Ribosome-binding factor A from Gemella presented a site of mixed charge. Acidic and basic side chains lay close together across a helix, strands and loops, with hydrophobic groups among them, so an antibody Fv had to complement each charge without repelling its neighbours.

Target: MSELRVNRLAEQIKKEITYVLATKVKNHDLGFVTVTEVALTGDYSQAKVFYTVLGGEREKEKTKEAFKKIKGFVKSEVAKKIKIRKFPELIFQYDTTAEYALHIESLIASVSKKENNEE

Starting Fv: VH: EVQLVESGGGLVQPGGSLRLSCAASGFTLSNYHMNWVRQAPGKGLEWVGEIESEFFGSTTHYAESVKGRFTISRDDSKNSLYLQMNSLKTEDTAVYYCARLHGSRQEILRGRVQRDPWGQGTTVTVSS VL: DIVMTQTPLSLSVTPGQPASISCKSSQSLVDDYGFTYFNWVLQKPGQSPQRLIYEVSNRVSGVPDRFSGSGSGTDFTLKISRVEAEDVGVYYCMQIMDLLTFGQGTKLEIK

This is the structural model for those sequences.
Amino acid sequence: MSELRVNRLAEQIKKEITYVLATKVKNHDLGFVTVTEVALTGDYSQAKVFYTVLGGEREKEKTKEAFKKIKGFVKSEVAKKIKIRKFPELIFQYDTTAEYALHIESLIASVSKKENNEE
Amino acid sequence: EVQLVESGGGLVQPGGSLRLSCAASGFTLSNYHMNWVRQAPGKGLEWVGEIESEFFGSTTHYAESVKGRFTISRDDSKNSLYLQMNSLKTEDTAVYYCARLHGSRQEILRGRVQRDPWGQGTTVTVSS
Amino acid sequence: DIVMTQTPLSLSVTPGQPASISCKSSQSLVDDYGFTYFNWVLQKPGQSPQRLIYEVSNRVSGVPDRFSGSGSGTDFTLKISRVEAEDVGVYYCMQIMDLLTFGQGTKLEIK
């Protein structure tokens, strides 16, 4: 079996997760999420789902907590569409390598929202 | 610790048969794509065949040079990989390796590739 | 099958000098998502083979930074900036896109 087939499976999972998050999840704490990549572990037991979210640290934390609540549902919905013998566990990770993440950190620093204007 | 140990090599006449074993430890062999690779004396590496992870249905694929003569199988209860070699030819003389050659996107893009597990090899000599 | 053709088949290099190995594939190794299924493998004397470089240019953990890979599509190159005695062995290019095939190997010797 070629590695091409393995990587196509990962892309297929990425597309289906993106669809489920956009159309079937109604959790406001999820935020404006972009799935950047899906990577399978070597034993196929886990699919690491890398994402970014629009906003600062507060939105990042809300999204992280939202994923804990929805990951079972997301796995179940995606598994309906993907025909493999045993569907992997989904592990959601914030993508720290994205230029977008660096831009968001810069904007947060410039706004100086860490309690300088309120009490 | 991840290890692969081949055994079962030896001297055999042309037309004969031989069964190679590859015992795995430190990981569940059926979860991975597994490969047999051989190297004739003084020659380069040649892929022999594979058995896919059970997640992909444990399907086998073979190089044209061995198709119809060699069969790869797995015994999950013994965590072992096998190569059954029939109708052996002198050109099958080689050191035979089993290997876990990963290539998933995680291992290439994010998880940083660790060393591939290879066995030490077992020698098959086919001669009159 | 995808054929992998290496040049040269043998190199003899003075310690500290650079070395370069080329590999050409019979078809493109790039998929629709931009991933390239090209690797370099090293077999040191008396040892089992080991992957050195994955996806054209990425070093496997523990591989010194004097090793670099480059290329695209069908043409690939491995460079060693300063050859050391421990670098002796046979270098193979390897594709994993459709089944698995190796190049013929390039034997690197110190002299």
């Amino acid at each position: 079996m070629s590695e091409l087939r393995v990587n196509r499976l990962a892309e297929q999972i990425k597309k289906e997760i993106t669809y489920v998050l956009a159309t079937k999840v109604k959790n406001h704490d999820l935020g404006f999420v972009t799935v950047t990549e899906v990577a399978l572990t070597g034993d196929y037991s886990q699919a690491k789902v890398f994402y970014t979210v629009l906003g600062g640290e507060r939105e990042k934390e809300k999204t992280k907590e939202a994923f804990k609540k929805i990951k079972g549902f997301v796995k179940s919905e995606v598994a309906k569409k993907i025909k493999i013998r045993k569907f992997p566990e989904l592990i959601f990770q914030y993508d720290t390598t994205a230029e977008y993440a660096l831009h968001i950190e810069s904007l947060i620093a410039s706004v100086s929202k860490k309690e300088n204007n309120e009490e | 610790e991840v290890q692969l140990v081949e055994s079962g090599g030896g001297l055999v006449q042309p037309g004969g048969s031989l069964r190679l074993s590859c015992a795995a430890s430190g990981f569940t062999l059926s979860n991975y794509h597994m490969n047999w690779v051989r190297q004739a004396p003084g020659k380069g590496l040649e892929w022999v065949g594979e058995i896919e992870s059970e997640f992909f249905g444990s399907t086998t694929h073979y190089a044209e040079s061995v198709k119809g003569r060699f069969t790869i199988s797995r015994d999950d209860s013994k965590n072992s990989l096998y190569l059954q070699m029939n109708s052996l030819k002198t050109e099958d003389t080689a050191v035979y390796y089993c290997a876990r050659l990963h290539g998933s996107r995680q291992e290439i893009l994010r998880g940083r590739v660790q060393r591939d597990p290879w066995g030490q090899g077992t020698t098959v000599t086919v001669s009159s | 099958d995808i054929v992998m053709t290496q040049t040269p088949l043998s190199l003899s290099v003075t310690p500290g000098q650079p070395a370069s190995i080329s590999c050409k594939s019979s078809q493109s190794l790039v998929d629709d998502y931009g991933f390239t299924y090209f690797n370099w493998v090293l077999q040191k004397p008396g040892q089992s083979p080991q992957r050195l470089i994955y996806e054209v240019s990425n070093r496997v953990s523990g591989v010194p930074d004097r090793f670099s890979g480059s290329g695209s599509g069908t043409d690939f190159t491995l460079k060693i900036s300063r050859v050391e005695a421990e670098d002796v062995g046979v270098y193979y290019c390897m594709q994993i896109m459709d089944l698995l095939t190796f190049g013929q190997g390039t034997k690197l010797e110190i002299k």

Residues were numbered sequentially along each chain, with antibody positions marked VH or VL. Each trial was a variant of the running best, initially the starting Fv. All structures and binding effects were computed, and none was tested by experiment.

## Trial 1

VH p.Ser53Trp and p.Phe55Trp replaced two CDR-H2 residues resting on target Tyr44, while VL p.Ile96His altered a contact with target Glu3. The calculation disfavored the combination. No reliable pose emerged, so crowding of Tyr44 by two indole rings remained a conjecture.

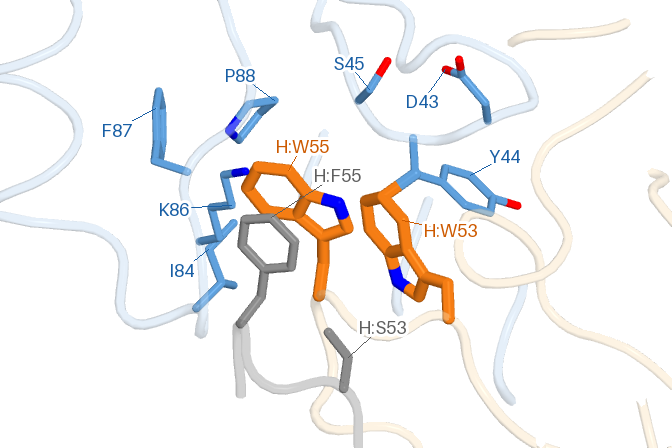
VH p.Ser53Trp and p.Phe55Trp near target Tyr44, Ile84 and Pro88, with old side chains gray, new ones orange and target residues blue. Only one of the repeated predictions is pictured each time, with dashes for its possible hydrogen bonds; the description keeps to bonds found in a majority of the models.

## Trial 2

The changes were VH p.Phe55Asn, VH p.Ser104Arg and VL p.Tyr37Arg. On the target, the phenylalanine had touched Tyr44, the serine had hydrogen-bonded to Glu3 and the Leu40 backbone, and the tyrosine had met Glu3, Leu4 and Asn7. The modelled interaction became much weaker. The variant could not be placed confidently, though losing two aromatic contacts was a plausible cost.

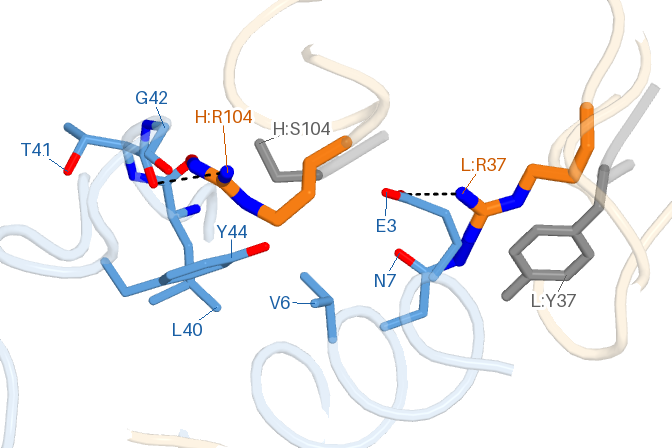
VH p.Ser104Arg and VL p.Tyr37Arg with target Glu3, Asn7 and Leu40.

## Trial 3

VH p.Gln106Gly removed a side chain lying against target Ala39 and Lys48. VL p.Tyr33Arg and p.Tyr37Asp replaced rings on the target helix, the first at Glu11 and the second at Glu3, Leu4 and Asn7. This set badly underperformed in silico. Without a dependable pose, lost packing could only be suspected.

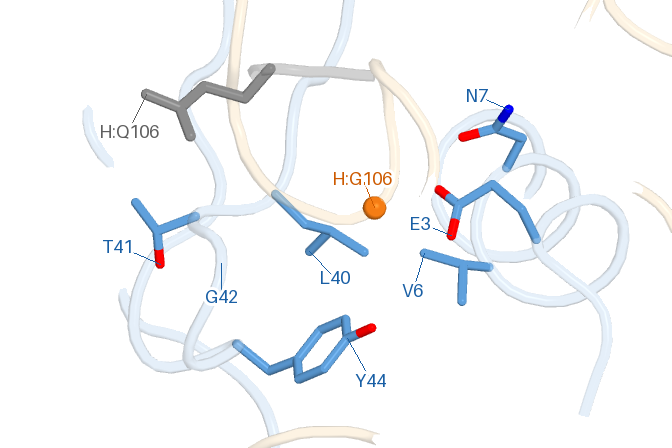
VH p.Gln106Gly laid onto the earlier design's pose, near target Leu40, Thr41 and Gly42.

## Trial 4

A single change, VH p.Glu50Tyr, altered a residue that had grazed target Ser2. It was predicted to destabilize the complex. The new geometry was uncertain, but the position may have needed the carboxylate or lacked room for a ring.

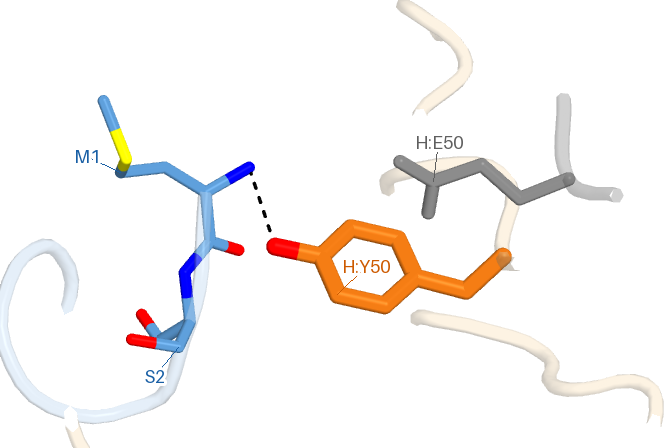
VH p.Glu50Tyr beside target Met1 and Ser2.

## Trial 5

VH p.Glu54Tyr replaced the salt-bridge partner of target Arg85, and VH p.Arg110Ser replaced that of target Glu37 and Asp95, which had also touched Phe50. VH p.Glu50Ile and VL p.Phe35Ser changed marginal contacts with target Ser2 and Asn7, respectively. The variant was strongly disfavored by the calculation. It had no trustworthy pose, although its neutral replacements could not have kept those ion pairs.

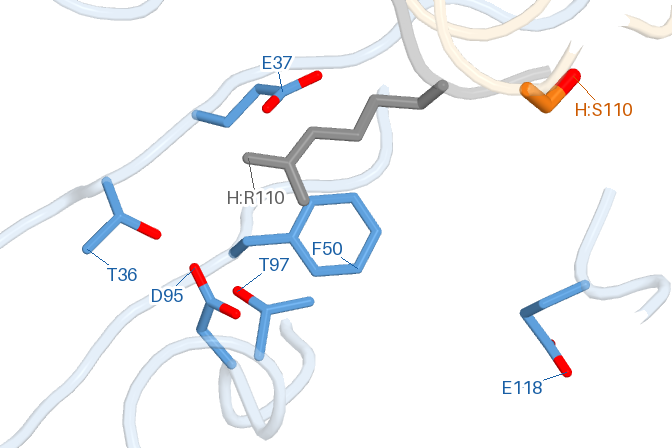
VH p.Arg110Ser with target Glu37, Phe50 and Asp95.

## Trial 6

VH p.Gln106Glu put a charge on the CDR-H3 residue lying against target Ala39 and Lys48. This lone change was predicted to stabilize the complex greatly, and it gave the new running best.

The glutamate kept both contacts, reached target Thr41 and formed a salt bridge with Lys48. Complementary charge in nearly the same shape probably explained the gain. Nearby, VH Leu109 gained contact with target Phe50, while VH Arg105 left target Asn7 and VH Arg110 lost its bridge to target Glu37.

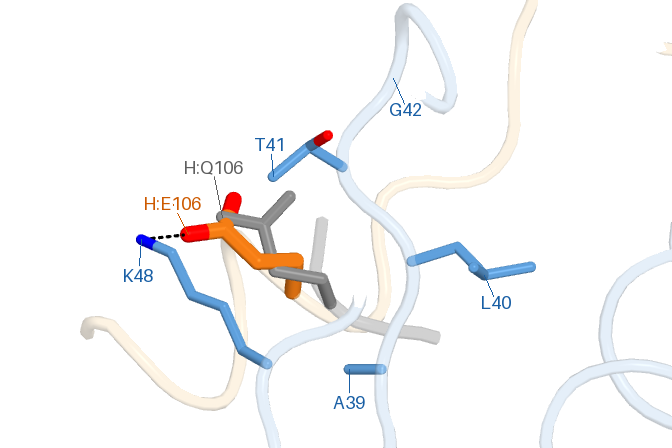
VH p.Gln106Glu among target Ala39, Thr41 and Lys48.

## Trial 7

VH p.His33Arg replaced a hydrogen-bond partner of target Tyr44. VL p.Tyr37Thr removed a ring that had covered target Glu3 and Leu4 and hydrogen-bonded to Asn7, and VL p.Tyr54Phe altered a framework residue skimming Glu3. Together they weakened the modelled interaction sharply.

VH Arg33 engaged target Ser2 and Glu3 instead of Tyr44, VL Thr37 retained only Glu3, and VL Phe54 made no lasting contact. New salt bridges apparently failed to repay the losses at Tyr44 and the helix.

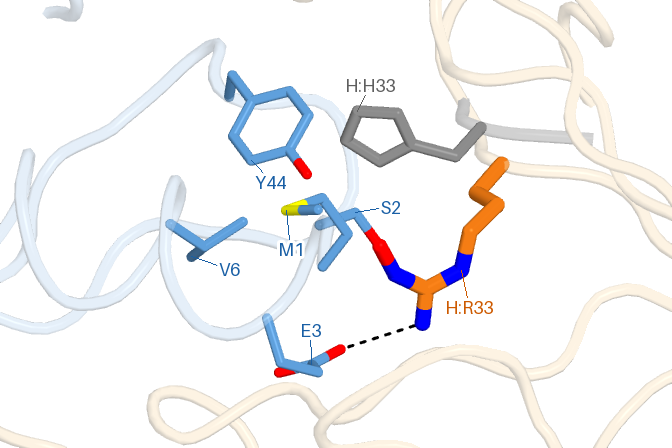
VH p.His33Arg with target Ser2, Glu3 and Tyr44.

## Trial 8

VH p.Asn31Asp and p.Leu109Asp introduced acids where the old residues had touched the target at Asp43 and at Glu37 and Phe50, respectively. VL p.Tyr37Phe removed the hydroxyl of target Asn7's hydrogen-bond partner, and VL p.Tyr54Phe recurred near target Glu3. The calculation disfavored this set heavily. No pose was convincing, which left repulsion between acids and the missing hydroxyl as possible causes.

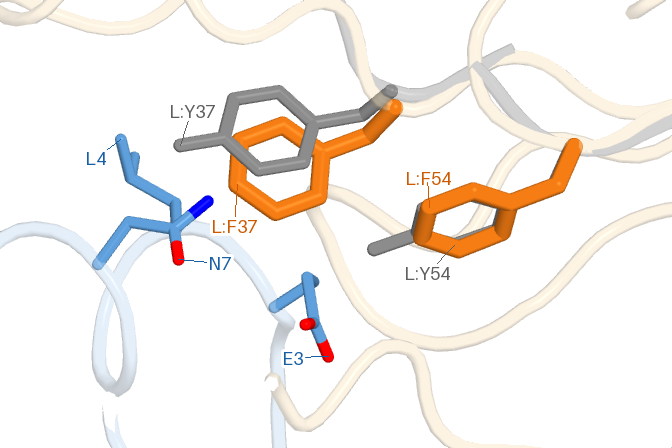
VL p.Tyr37Phe and p.Tyr54Phe laid onto the earlier design's pose, near target Glu3, Leu4 and Asn7.

## Trial 9

VH p.Ser53Ala, VL p.Phe35Tyr and VL p.Ile96Ser changed residues touching target Tyr44, Asn7 and Glu3, respectively, while VL p.Asp32Glu lengthened an acid with no regular partner. The variant outperformed the running best in silico, and all four changes were carried forward.

VL Glu32 formed a salt bridge with target Arg8, and VL Ser96 hydrogen-bonded to target Glu3 through backbone and side chain. VH Ala53 stayed against Tyr44, whereas VL Tyr35 only brushed Asn7. Longer reach and new hydrogen bonds plausibly helped, but no change was isolated.

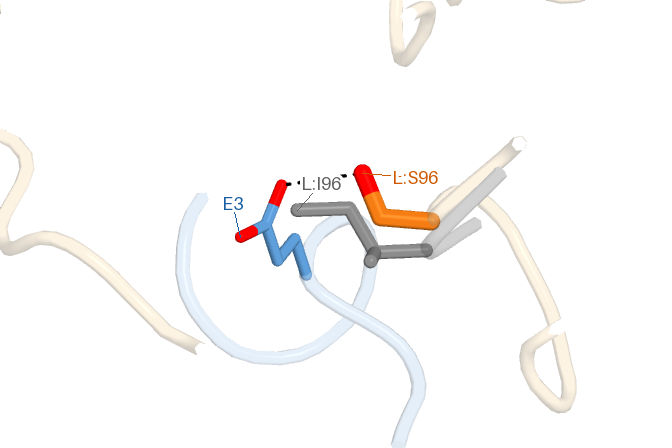
VL p.Ile96Ser beside target Glu3.

## Trial 10

VH p.Tyr32His exchanged the CDR-H1 ring resting on target Gly42 and Asp43. The modelled interaction was essentially unchanged, and tyrosine was retained. Histidine still touched Asp43 and hydrogen-bonded to the Gly42 backbone, perhaps compensating for its smaller surface.

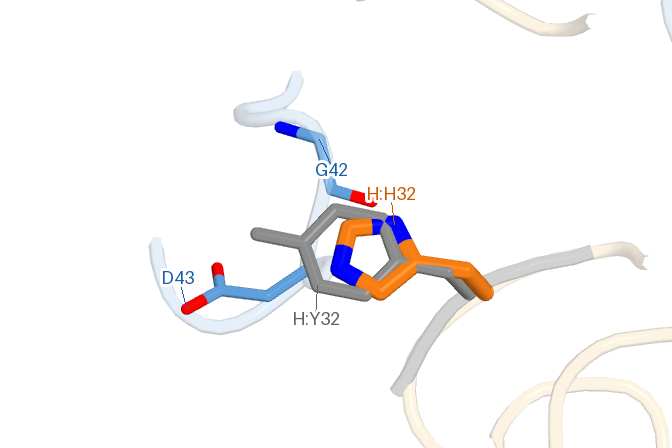
VH p.Tyr32His with target Gly42 and Asp43.

## Trial 11

VH p.Ala53Ile and p.Phe56Trp enlarged two neighbours of target Tyr44, the second of which had also touched Val6 and Leu9. VL p.Tyr35Asn altered a faint contact with target Asn7, and VL p.Leu100Met changed a residue with no steady partner. A large destabilization of the complex was predicted.

VH Ile53 kept Tyr44, but VH Trp56 traded it for target Arg5. VH Phe55 lost Leu9, and VH Glu106 lost its backbone hydrogen bond to target Leu40. The two VL positions behaved as before, so added bulk in CDR-H2 may have disturbed the fit.

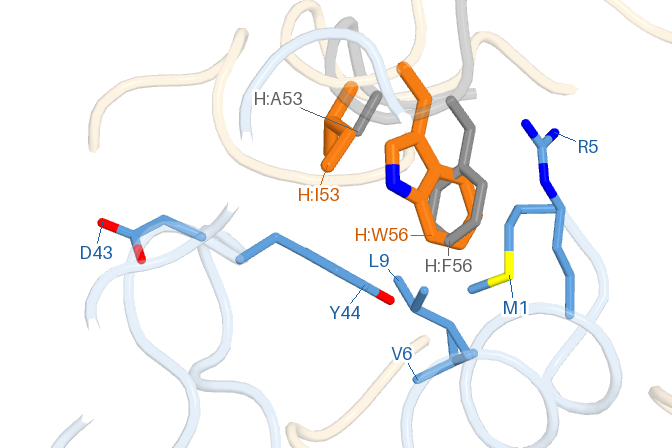
VH p.Ala53Ile and p.Phe56Trp near target Arg5, Val6, Leu9 and Tyr44.

## Trial 12

VL p.Tyr33His replaced a ring against target Arg8 and Glu11, and VL p.Met97Trp enlarged a residue touching target Ser2 and Leu4. VH p.Asn35Met changed a position without persistent target contact. The trio underperformed in silico. VL His33 kept only Glu11, while the other two positions gained and lost nothing, so the contacts gave little explanation.

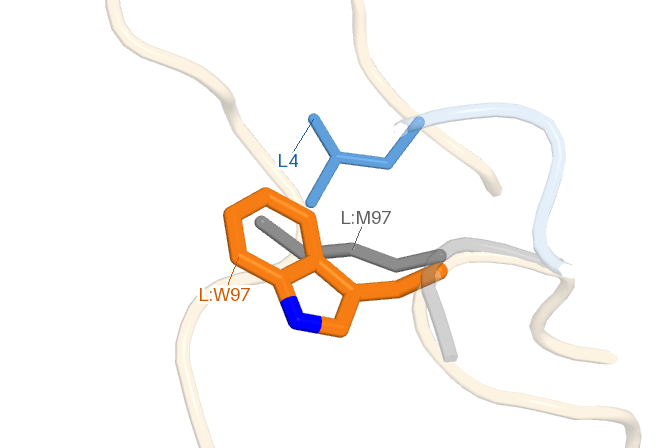
VL p.Met97Trp beside target Leu4.

## Trial 13

VH p.Tyr32His, at target Gly42 and Asp43, was combined with VL p.Tyr33His, at target Arg8 and Glu11, and VL p.Asp98Thr, at the fringe of target Met1 and Ser2. The calculation showed no clear preference, and the running best stood.

The histidines kept Asp43 and Glu11, VL Thr98 stayed peripheral, and VH His102 gained a hydrogen bond to target Tyr44. Tolerance of VL His33 here suggested that the previous penalty had involved VH Met35 or VL Trp97.

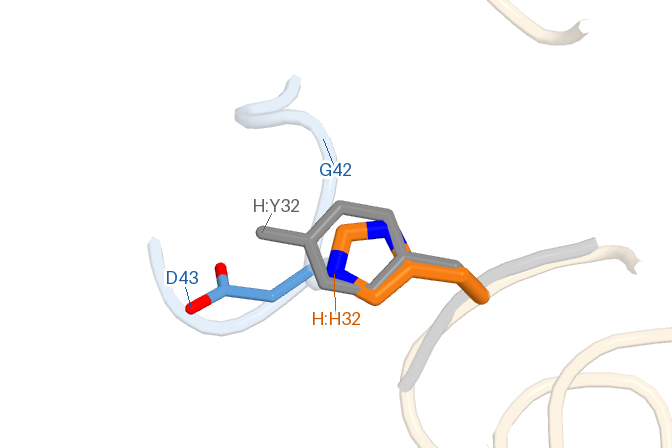
VH p.Tyr32His in this combination, near target Gly42 and Asp43.

## Trial 14

VL p.Leu99Gly deleted a CDR-L3 side chain that had scarcely reached target Met1. The modelled interaction grew weaker. Glycine remained marginal, but VH Glu50 shifted from Met1 to target Ser2, and VH His33 stopped packing against target Tyr44. The leucine may have supported its neighbours or restrained the loop.

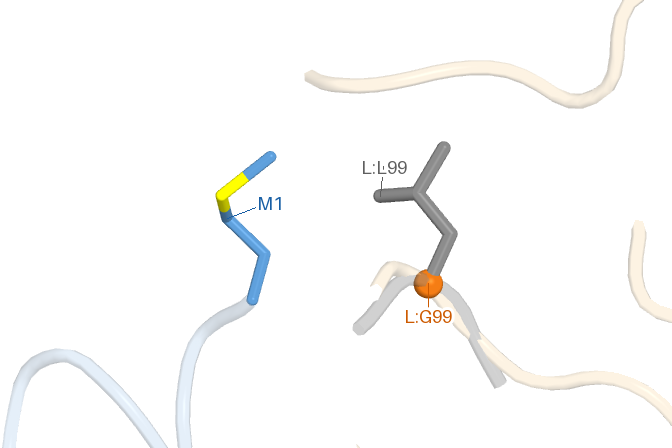
VL p.Leu99Gly beside target Met1.

## Trial 15

VH p.Gly103Ile and VL p.Tyr35Arg changed residues in slight contact with target Glu3 and Asn7, respectively, and VL p.Tyr33Lys replaced the ring at target Arg8 and Glu11. The calculation favored this variant, which became the running best.

VL Lys33 formed a salt bridge with Glu11 despite nearby target Lys14, VL Arg35 lay against Asn7 and paired with target Glu37, and VH Ile103 made a backbone hydrogen bond to Glu3. Better matching of the target's acids was a likely reason, although the contributions could not be separated.

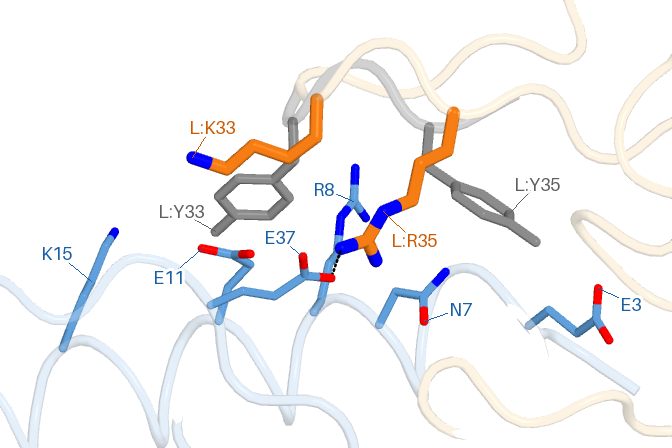
VL p.Tyr33Lys and p.Tyr35Arg with target Asn7, Glu11 and Glu37.

## Trial 16

VH p.Asn31Asp altered a contact with target Asp43, while VL p.Glu32Ser and p.Arg35Tyr replaced the salt-bridge partners of target Arg8 and Glu37. In silico the variant was about level with the running best, and it was not adopted.

VH Asp31 sat close to the like-charged Asp43, VL Ser32 lost Arg8, and VL Tyr35 touched target Asn7 and hydrogen-bonded to Glu37. These contacts did not readily explain the tie, but exposed salt bridges often contribute little because water competes for their charges.

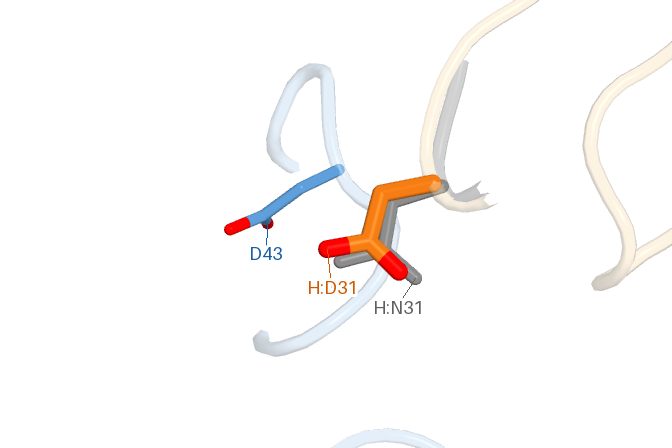
VH p.Asn31Asp beside target Asp43.

## The resulting design

The best design overall came from trial 15 and far outperformed the start in silico. It carried VH p.Ser53Ala, p.Gly103Ile and p.Gln106Glu, with VL p.Asp32Glu, p.Tyr33Lys, p.Phe35Arg and p.Ile96Ser.

Final Fv: VH: EVQLVESGGGLVQPGGSLRLSCAASGFTLSNYHMNWVRQAPGKGLEWVGEIEAEFFGSTTHYAESVKGRFTISRDDSKNSLYLQMNSLKTEDTAVYYCARLHISREEILRGRVQRDPWGQGTTVTVSS VL: DIVMTQTPLSLSVTPGQPASISCKSSQSLVDEKGRTYFNWVLQKPGQSPQRLIYEVSNRVSGVPDRFSGSGSGTDFTLKISRVEAEDVGVYYCMQSMDLLTFGQGTKLEIK

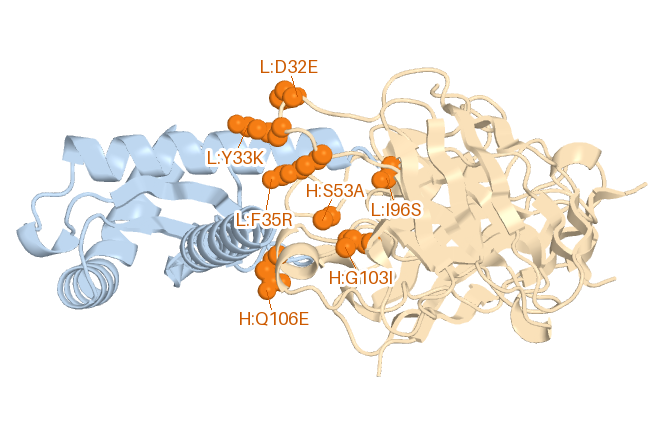
The whole final complex, with the target pale blue, the binder pale orange and side chains differing from the start as orange spheres.

## What the predictions favored

The clearest preference was for glutamate at VH 106, facing target Lys48. Around target Tyr44 and Leu9, the favored designs kept the rings of VH His33, Phe55 and Phe56, with a small residue at VH 53. VH Glu52 and Glu54 paired with target Arg5 and Arg85.

Along the target helix, the predictions favored VL Tyr37 at Asn7 and Leu4, VL Ser96 at Glu3 and VL Lys33 at Glu11, all on evidence from combined changes. Arginine or tyrosine at VL 35 could meet target Glu37, the VL Glu32 salt bridge appeared dispensable, and VH 32 accepted tyrosine or histidine.

The predictions argued against tyrosine at VH 50 and glycine at VL 99, each disfavored alone despite little prior target contact. They also cautioned against extra bulk in CDR-H2 and against replacing VL Tyr37, since every combination lacking that tyrosine had much weaker predicted binding.